# Nanobody swaps at the surface of GABARAP

The target was GABARAP (gamma-aminobutyric acid receptor-associated protein), a small ubiquitin-like protein involved in autophagy. The site comprised an exposed strand and the neighbouring helices and loops, where hydrophobic side chains lay among many basic ones. The binder was a 122-residue nanobody.

Target sequence: MQNTFTADAVWNDKEMKWEYKDEHPFEKRRAEGEKIRKKYPDRVPVIVEKAPKARVGDLDKKKYLVPSDLTVGQFYFLIRKRIHLRPEDALFFFVNNVIPPTSATMGSLYQEHHEEDFFLYIAYSDESVYGA

Starting nanobody: EVQLQASGGGLVQAGGSLRLSCAASGSDVDVVEMAWYRQSPGKERELVAKSRGDSTYYADSVKGRFTISNDAAKNTVDLQMNSLKPEDTAVYYCNAELLLTMDNKNNPRDVWGQGTQVTVSS

Residues were numbered sequentially along each chain, not by an antibody scheme. All structures and effects on binding came from prediction and are best read as informed estimates, since nothing was measured. Every swap was made in the nanobody, and each round was compared with the parent sequence, the best design up to that point.

## The CDR loops and the target's charged residues

Round 1 combined D30Y in CDR1, R52N in CDR2 and L100F in CDR3. D30 and R52 had formed salt bridges with target R82 and D69, respectively, while L100 lay against target R43 and L65 and shared a backbone hydrogen bond with L65. The calculation strongly disfavored the variant and gave no reliable pose. Removing both charged partners may have been responsible, although the swaps were not separated.

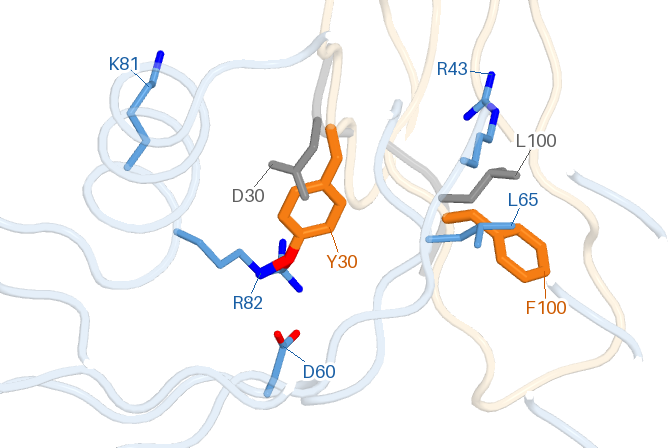
L100F and D30Y near target R43, L65, K81 and R82, with old side chains in gray, new ones in orange and target residues in blue. These views use one predicted model apiece and draw its polar contacts as dashes; a bond that most other predictions lack is treated as absent in the text.

Round 2 made E97Q and R109I in CDR3. E97 had paired with target R43, and R109 with target D42, which also placed it near the positive R43. The modelled interface improved, and this design became the parent sequence. Q97 hydrogen-bonded to R43, and I109 packed against target Y40 and R43. Replacing charge repulsion with nonpolar contact plausibly outweighed the lost salt bridges.

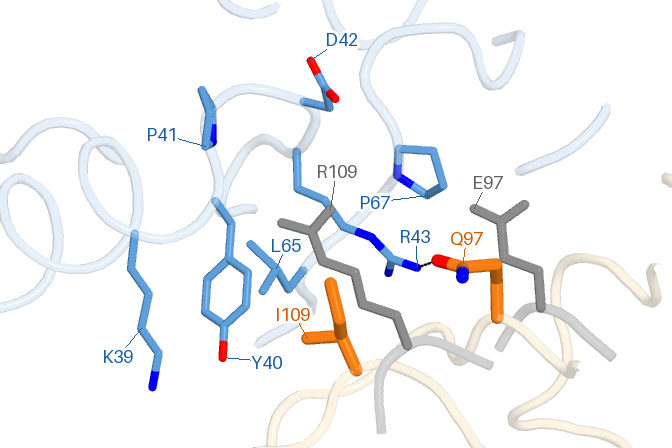
R109I and E97Q beside target Y40, D42, R43 and P67.

## CDR3 along the target strand

Round 3 introduced L98I and N107R. The backbone of L98 had hydrogen-bonded to target R43, and N107 had grazed target Y40. The variant was predicted to bind worse. Neither new residue held a steady contact, and Q97 also lost its bond to R43, suggesting that the loop had been disturbed.

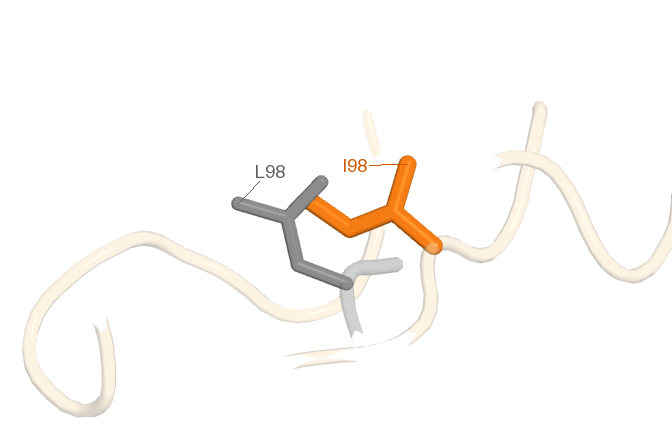
L98I, with no target residue near enough to be drawn.

In round 4, L98P altered the same R43-bonded position, and L100F replaced a leucine that now only brushed target K63, Y64 and L65. The modelled interface deteriorated. F100 packed on L65 and bonded to its backbone, but P98 made no lasting contact and I109 came away from target Y40 and R43. Proline's restricted backbone may have suited this stretch poorly.

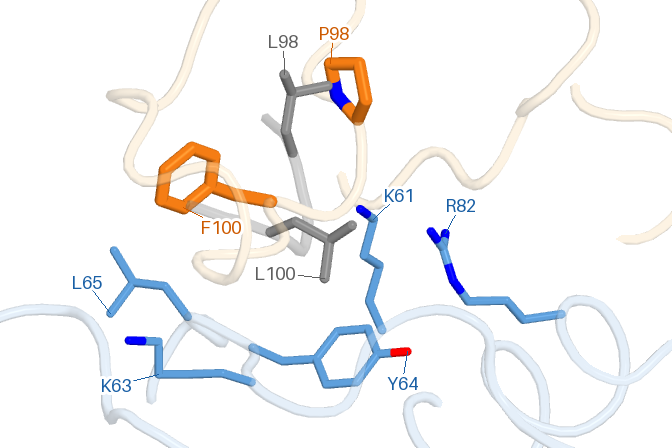
L100F and L98P near target K63, Y64 and L65.

Round 5 brought together D30N, S55N and L99P. D30 had paired with target R82, S55 in CDR2 had skimmed target Q74, and L99 had rested on target Y64 and V66. Binding was predicted to weaken sharply, with no dependable pose. Losing the leucine's hydrophobic contact was one likely cause, and losing the acid at position 30 another.

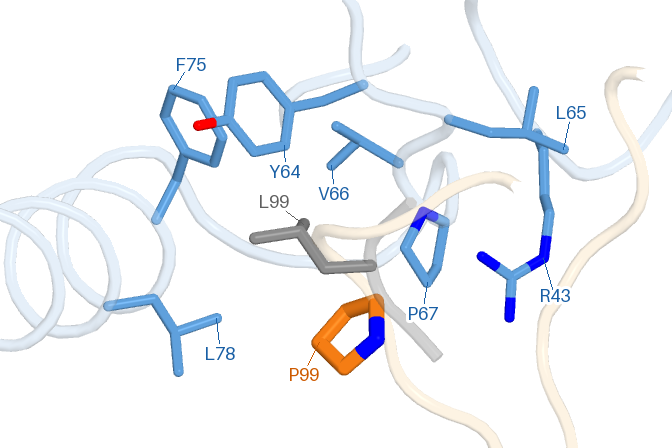
L99P among target Y64, V66, F75 and L78.

Round 6 tested D30E and L100Y, replacing the partner of target R82 and the leucine loosely touching target K63, Y64 and L65. Predicted binding was essentially unchanged, so the parent sequence stayed. E30 formed a salt bridge with target K81 instead, and Y100 made packing and backbone contacts with L65. Either basic residue seemed able to serve as the acid's partner.

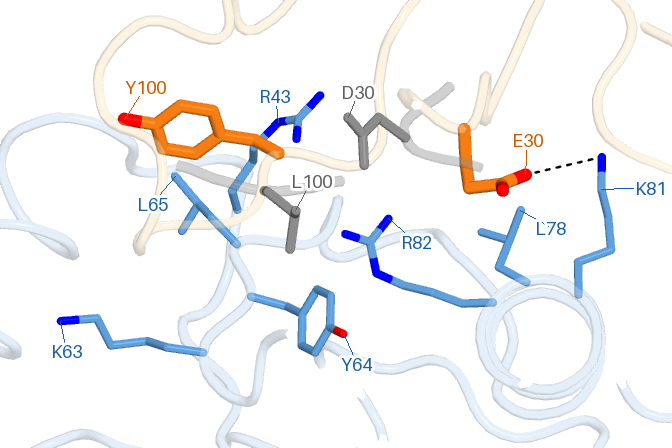
L100Y and D30E with target L65, K81 and R82.

Round 7 paired V29E with L98D. V29 in CDR1 had packed against target K81 and R82, and L98 had made its backbone bond to target R43. The variant was predicted to bind far worse and could not be placed with confidence. Nearby positive charge was apparently not enough to make acids suitable at both positions.

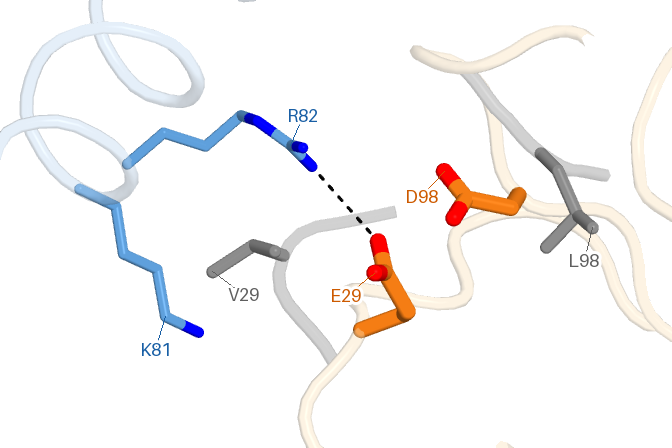
V29E and L98D, with target K81 and R82.

Round 8 applied L98F and L100I to the leucines that bonded to target R43 and lightly touched target K63, Y64 and L65. The calculation disfavored the pair. F98 kept the backbone bond, and I100 packed on and bonded to L65. However, Q97 lost its bond to R43 and binder D28 approached the like-charged target D60, which may explain the decline.

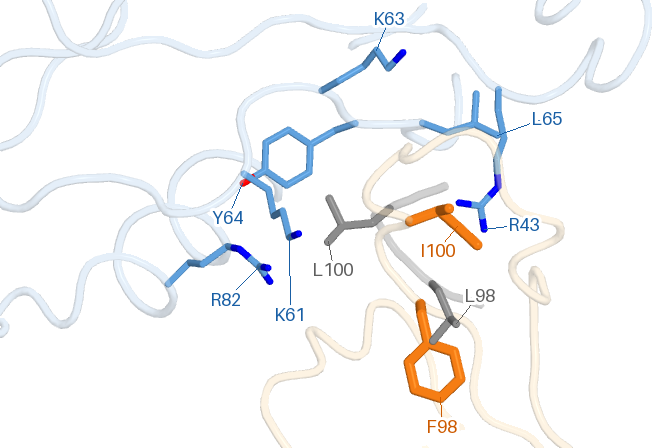
L100I and L98F near target R43, Y64 and L65.

## Polar contacts around the site

Round 9 comprised Q97E, N104D and N107Q. Q97 had hydrogen-bonded to target R43, N104 had no steady partner, and N107 only just reached target Y40. The changes were predicted to weaken binding. E97 regained its salt bridge, D104 and Q107 held no contacts, and binder R52 stopped packing on target Q74. A restored ion pair thus did not ensure a better design.

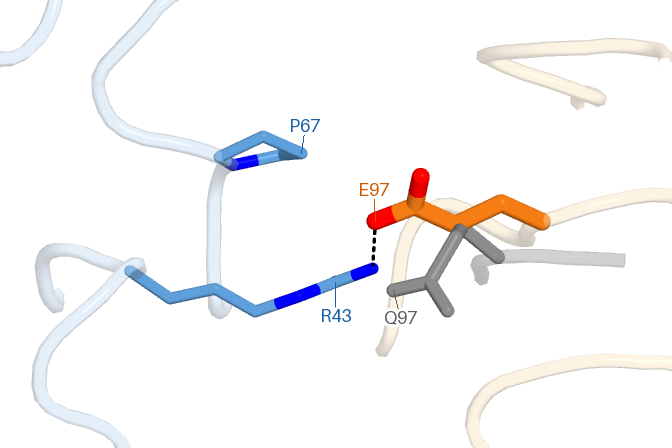
Q97E beside target R43 and P67.

In round 10, the swaps were R52K and T101L. R52 had paired with target D69 and packed on target L70 and Q74, whereas T101 scarcely met target K63. The variant was predicted to bind worse. K52 retained the D69 and L70 contacts and made a backbone hydrogen bond to Q74, while L101 packed on target K61, Y64 and R82. These contacts did not explain the result.

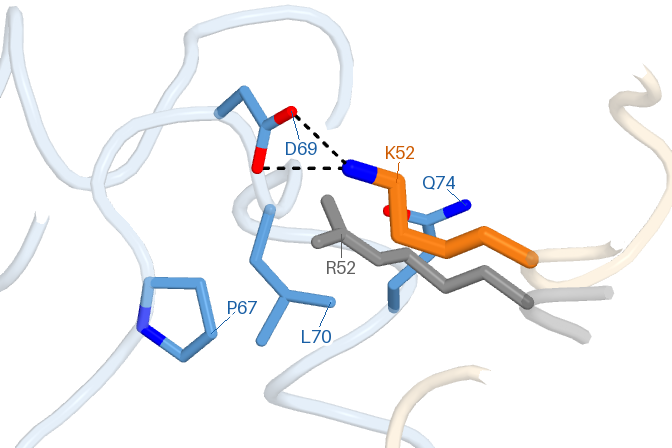
R52K with target D69, L70 and Q74.

## Packing and charge in the CDR loops

Round 11 combined L99N, N107S and I109Y. L99 had lain on target Y64 and V66, N107 at the fringe of target Y40, and I109 against Y40 and target R43. The modelled interface deteriorated severely, leaving no trustworthy pose. Asparagine was probably too polar for the patch under position 99, and tyrosine may have been too bulky at 109.

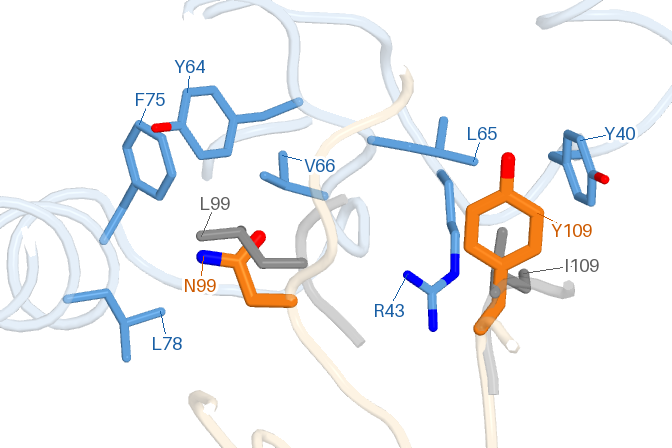
L99N and I109Y with target Y40, R43, Y64 and V66.

Round 12 made D28G and S55R at residues in marginal contact with target K81 and Q74, respectively. The calculation disfavored them. R55 gained a hydrogen bond to the backbone of target D69, while G28 had no stable contact. Removing an acid and adding a base may have been a poor match for this largely positive surface.

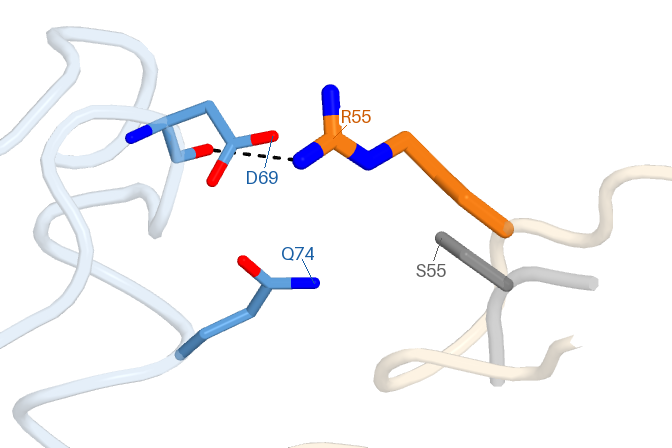
S55R near target D69 and Q74.

Round 13 changed consecutive CDR3 residues through L100G, T101D and M102E. L100 had brushed target K63, Y64 and L65, T101 had brushed K63, and M102 had no steady contact by then. The variant was predicted to bind better and became the parent sequence. G100 bonded backbone to backbone with L65, D101 packed on K63, and binder L99 gained a backbone bond to target K61. Added flexibility and negative charge may have helped the loop settle among the lysines, even though E102 lay near the acidic target E32.

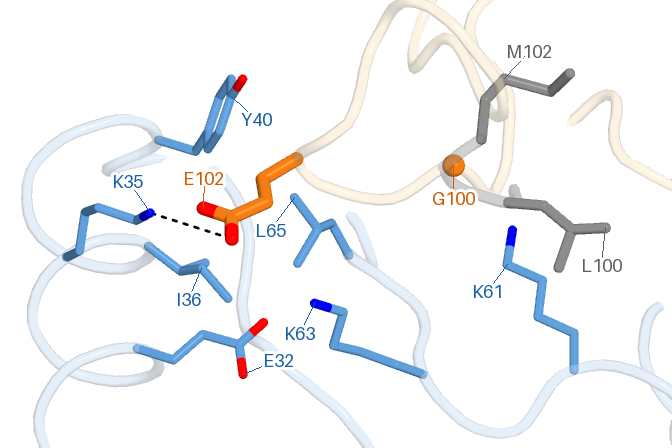
M102E and L100G near target E32, Y40, K63 and L65, with the old binder laid onto the new pose.

Round 14 introduced L98S, L99Y and D101S. L98 had bonded to target R43, and D101 had packed on target K63. L99 had bonded to target K61 and nestled among target Y64, V66, F75 and L78. Binding was predicted to weaken greatly. S98 kept the backbone bond, but Y99 packed only on Y64 and L78, S101 made only faint contact, and I109 lost a backbone bond to R43. Tyrosine probably fitted the hydrophobic patch less well than leucine.

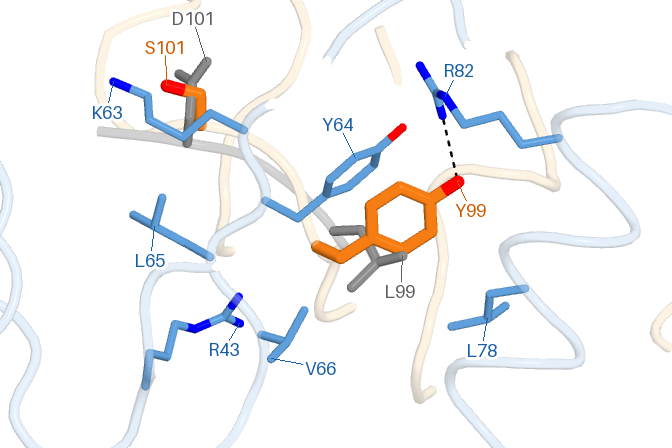
L99Y and D101S with target K63, Y64, V66 and L78.

Round 15 paired V31A with I109K. V31 in CDR1 had grazed target L78, while I109 packed on target Y40, R43 and L65 and made a backbone bond to R43. The variant was strongly disfavored by the calculation. The pose shifted, K109 hardly reached R43, and A31 still only grazed L78. D101 gained a salt bridge to target K61, but Q97 lost R43 and L99 lost L78. As with the original arginine, a positive charge beside R43 was a likely liability.

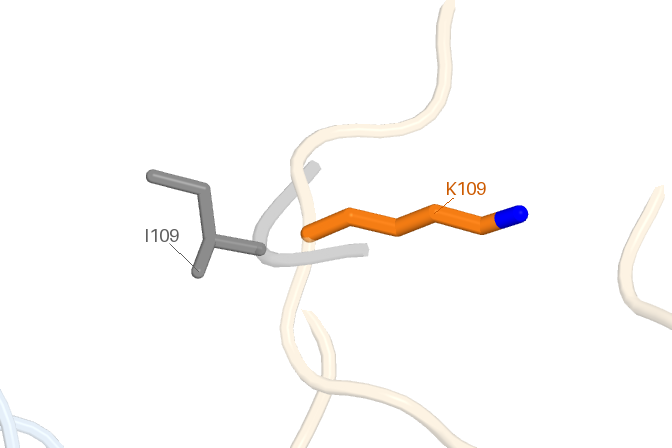
I109K, with the old binder laid onto the new pose and no target residue close enough to draw.

Round 16 tested D28S, L98G and I109V. D28 now formed a salt bridge with target K81, L98 bonded to target R43, and I109 lay on target Y40, R43 and L65. The modelled interface deteriorated. G98 kept its bond and V109 kept the packing without the backbone bond, but S28 lost K81 and D101 left target K63. Several modest losses may have added up.

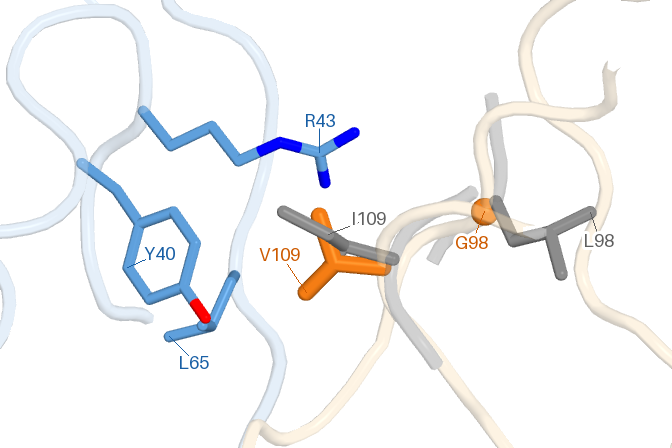
I109V and L98G beside target Y40, R43 and L65.

Round 17 made V31P and L98Y, at the light contact with target L78 and the backbone bond to target R43. The pair was predicted to strengthen binding and was carried forward. Both new residues made the same contacts as the old ones. Elsewhere, V29 packed on target R82, V32 packed on L78, D30 switched from R82 to target K81, and L99 lost its bond to target K61. The benefit may have come from repositioning CDR1, but neither swap could be credited alone.

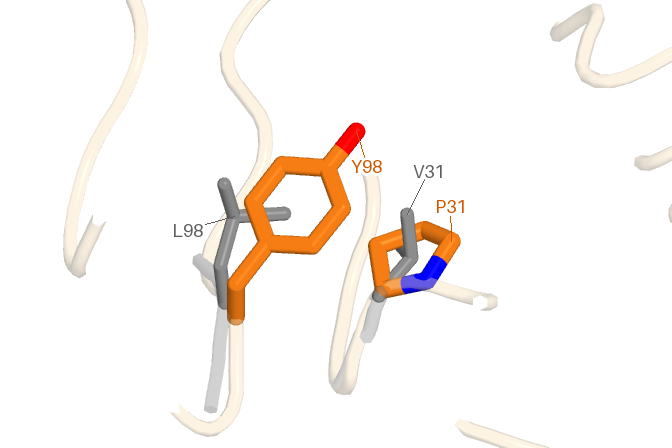
L98Y and V31P, with no target residue within drawing distance.

## The resulting interface

The best design came from round 17 and carried V31P, E97Q, L98Y, L100G, T101D, M102E and R109I. It was predicted to bind far better than the starting nanobody, with a confidently modelled interface.

Final nanobody: EVQLQASGGGLVQAGGSLRLSCAASGSDVDPVEMAWYRQSPGKERELVAKSRGDSTYYADSVKGRFTISNDAAKNTVDLQMNSLKPEDTAVYYCNAQYLGDEDNKNNPIDVWGQGTQVTVSS

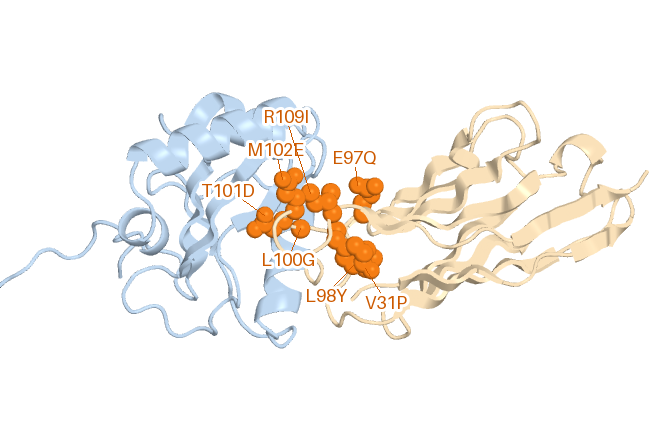
The final complex, with the target in pale blue, the binder in pale orange and side chains that differ from the start as orange spheres.

The predictions favored an interface centred on CDR3, with leucine at 99 against target V66, F75 and L78 and isoleucine at 109 against target Y40, R43 and L65. Q97 supplied a neutral hydrogen bond to R43. Positions 98 and 100 bonded through their backbones to R43 and L65. Tyrosine and glycine were retained there, although those bonds alone did not guarantee a favorable result.

Around this core, the predictions favored acids facing target lysines: D30 at K81, D101 at K63 and E102 at K39. R52 paired with target D69, while the small hydrophobic V29 and V32 packed on target R82 and L78. Designs with proline, asparagine or tyrosine at 99, a basic or aromatic residue at 109, or no acid at 30 were disfavored. Because swaps always came in groups, these preferences remained inferences about individual positions.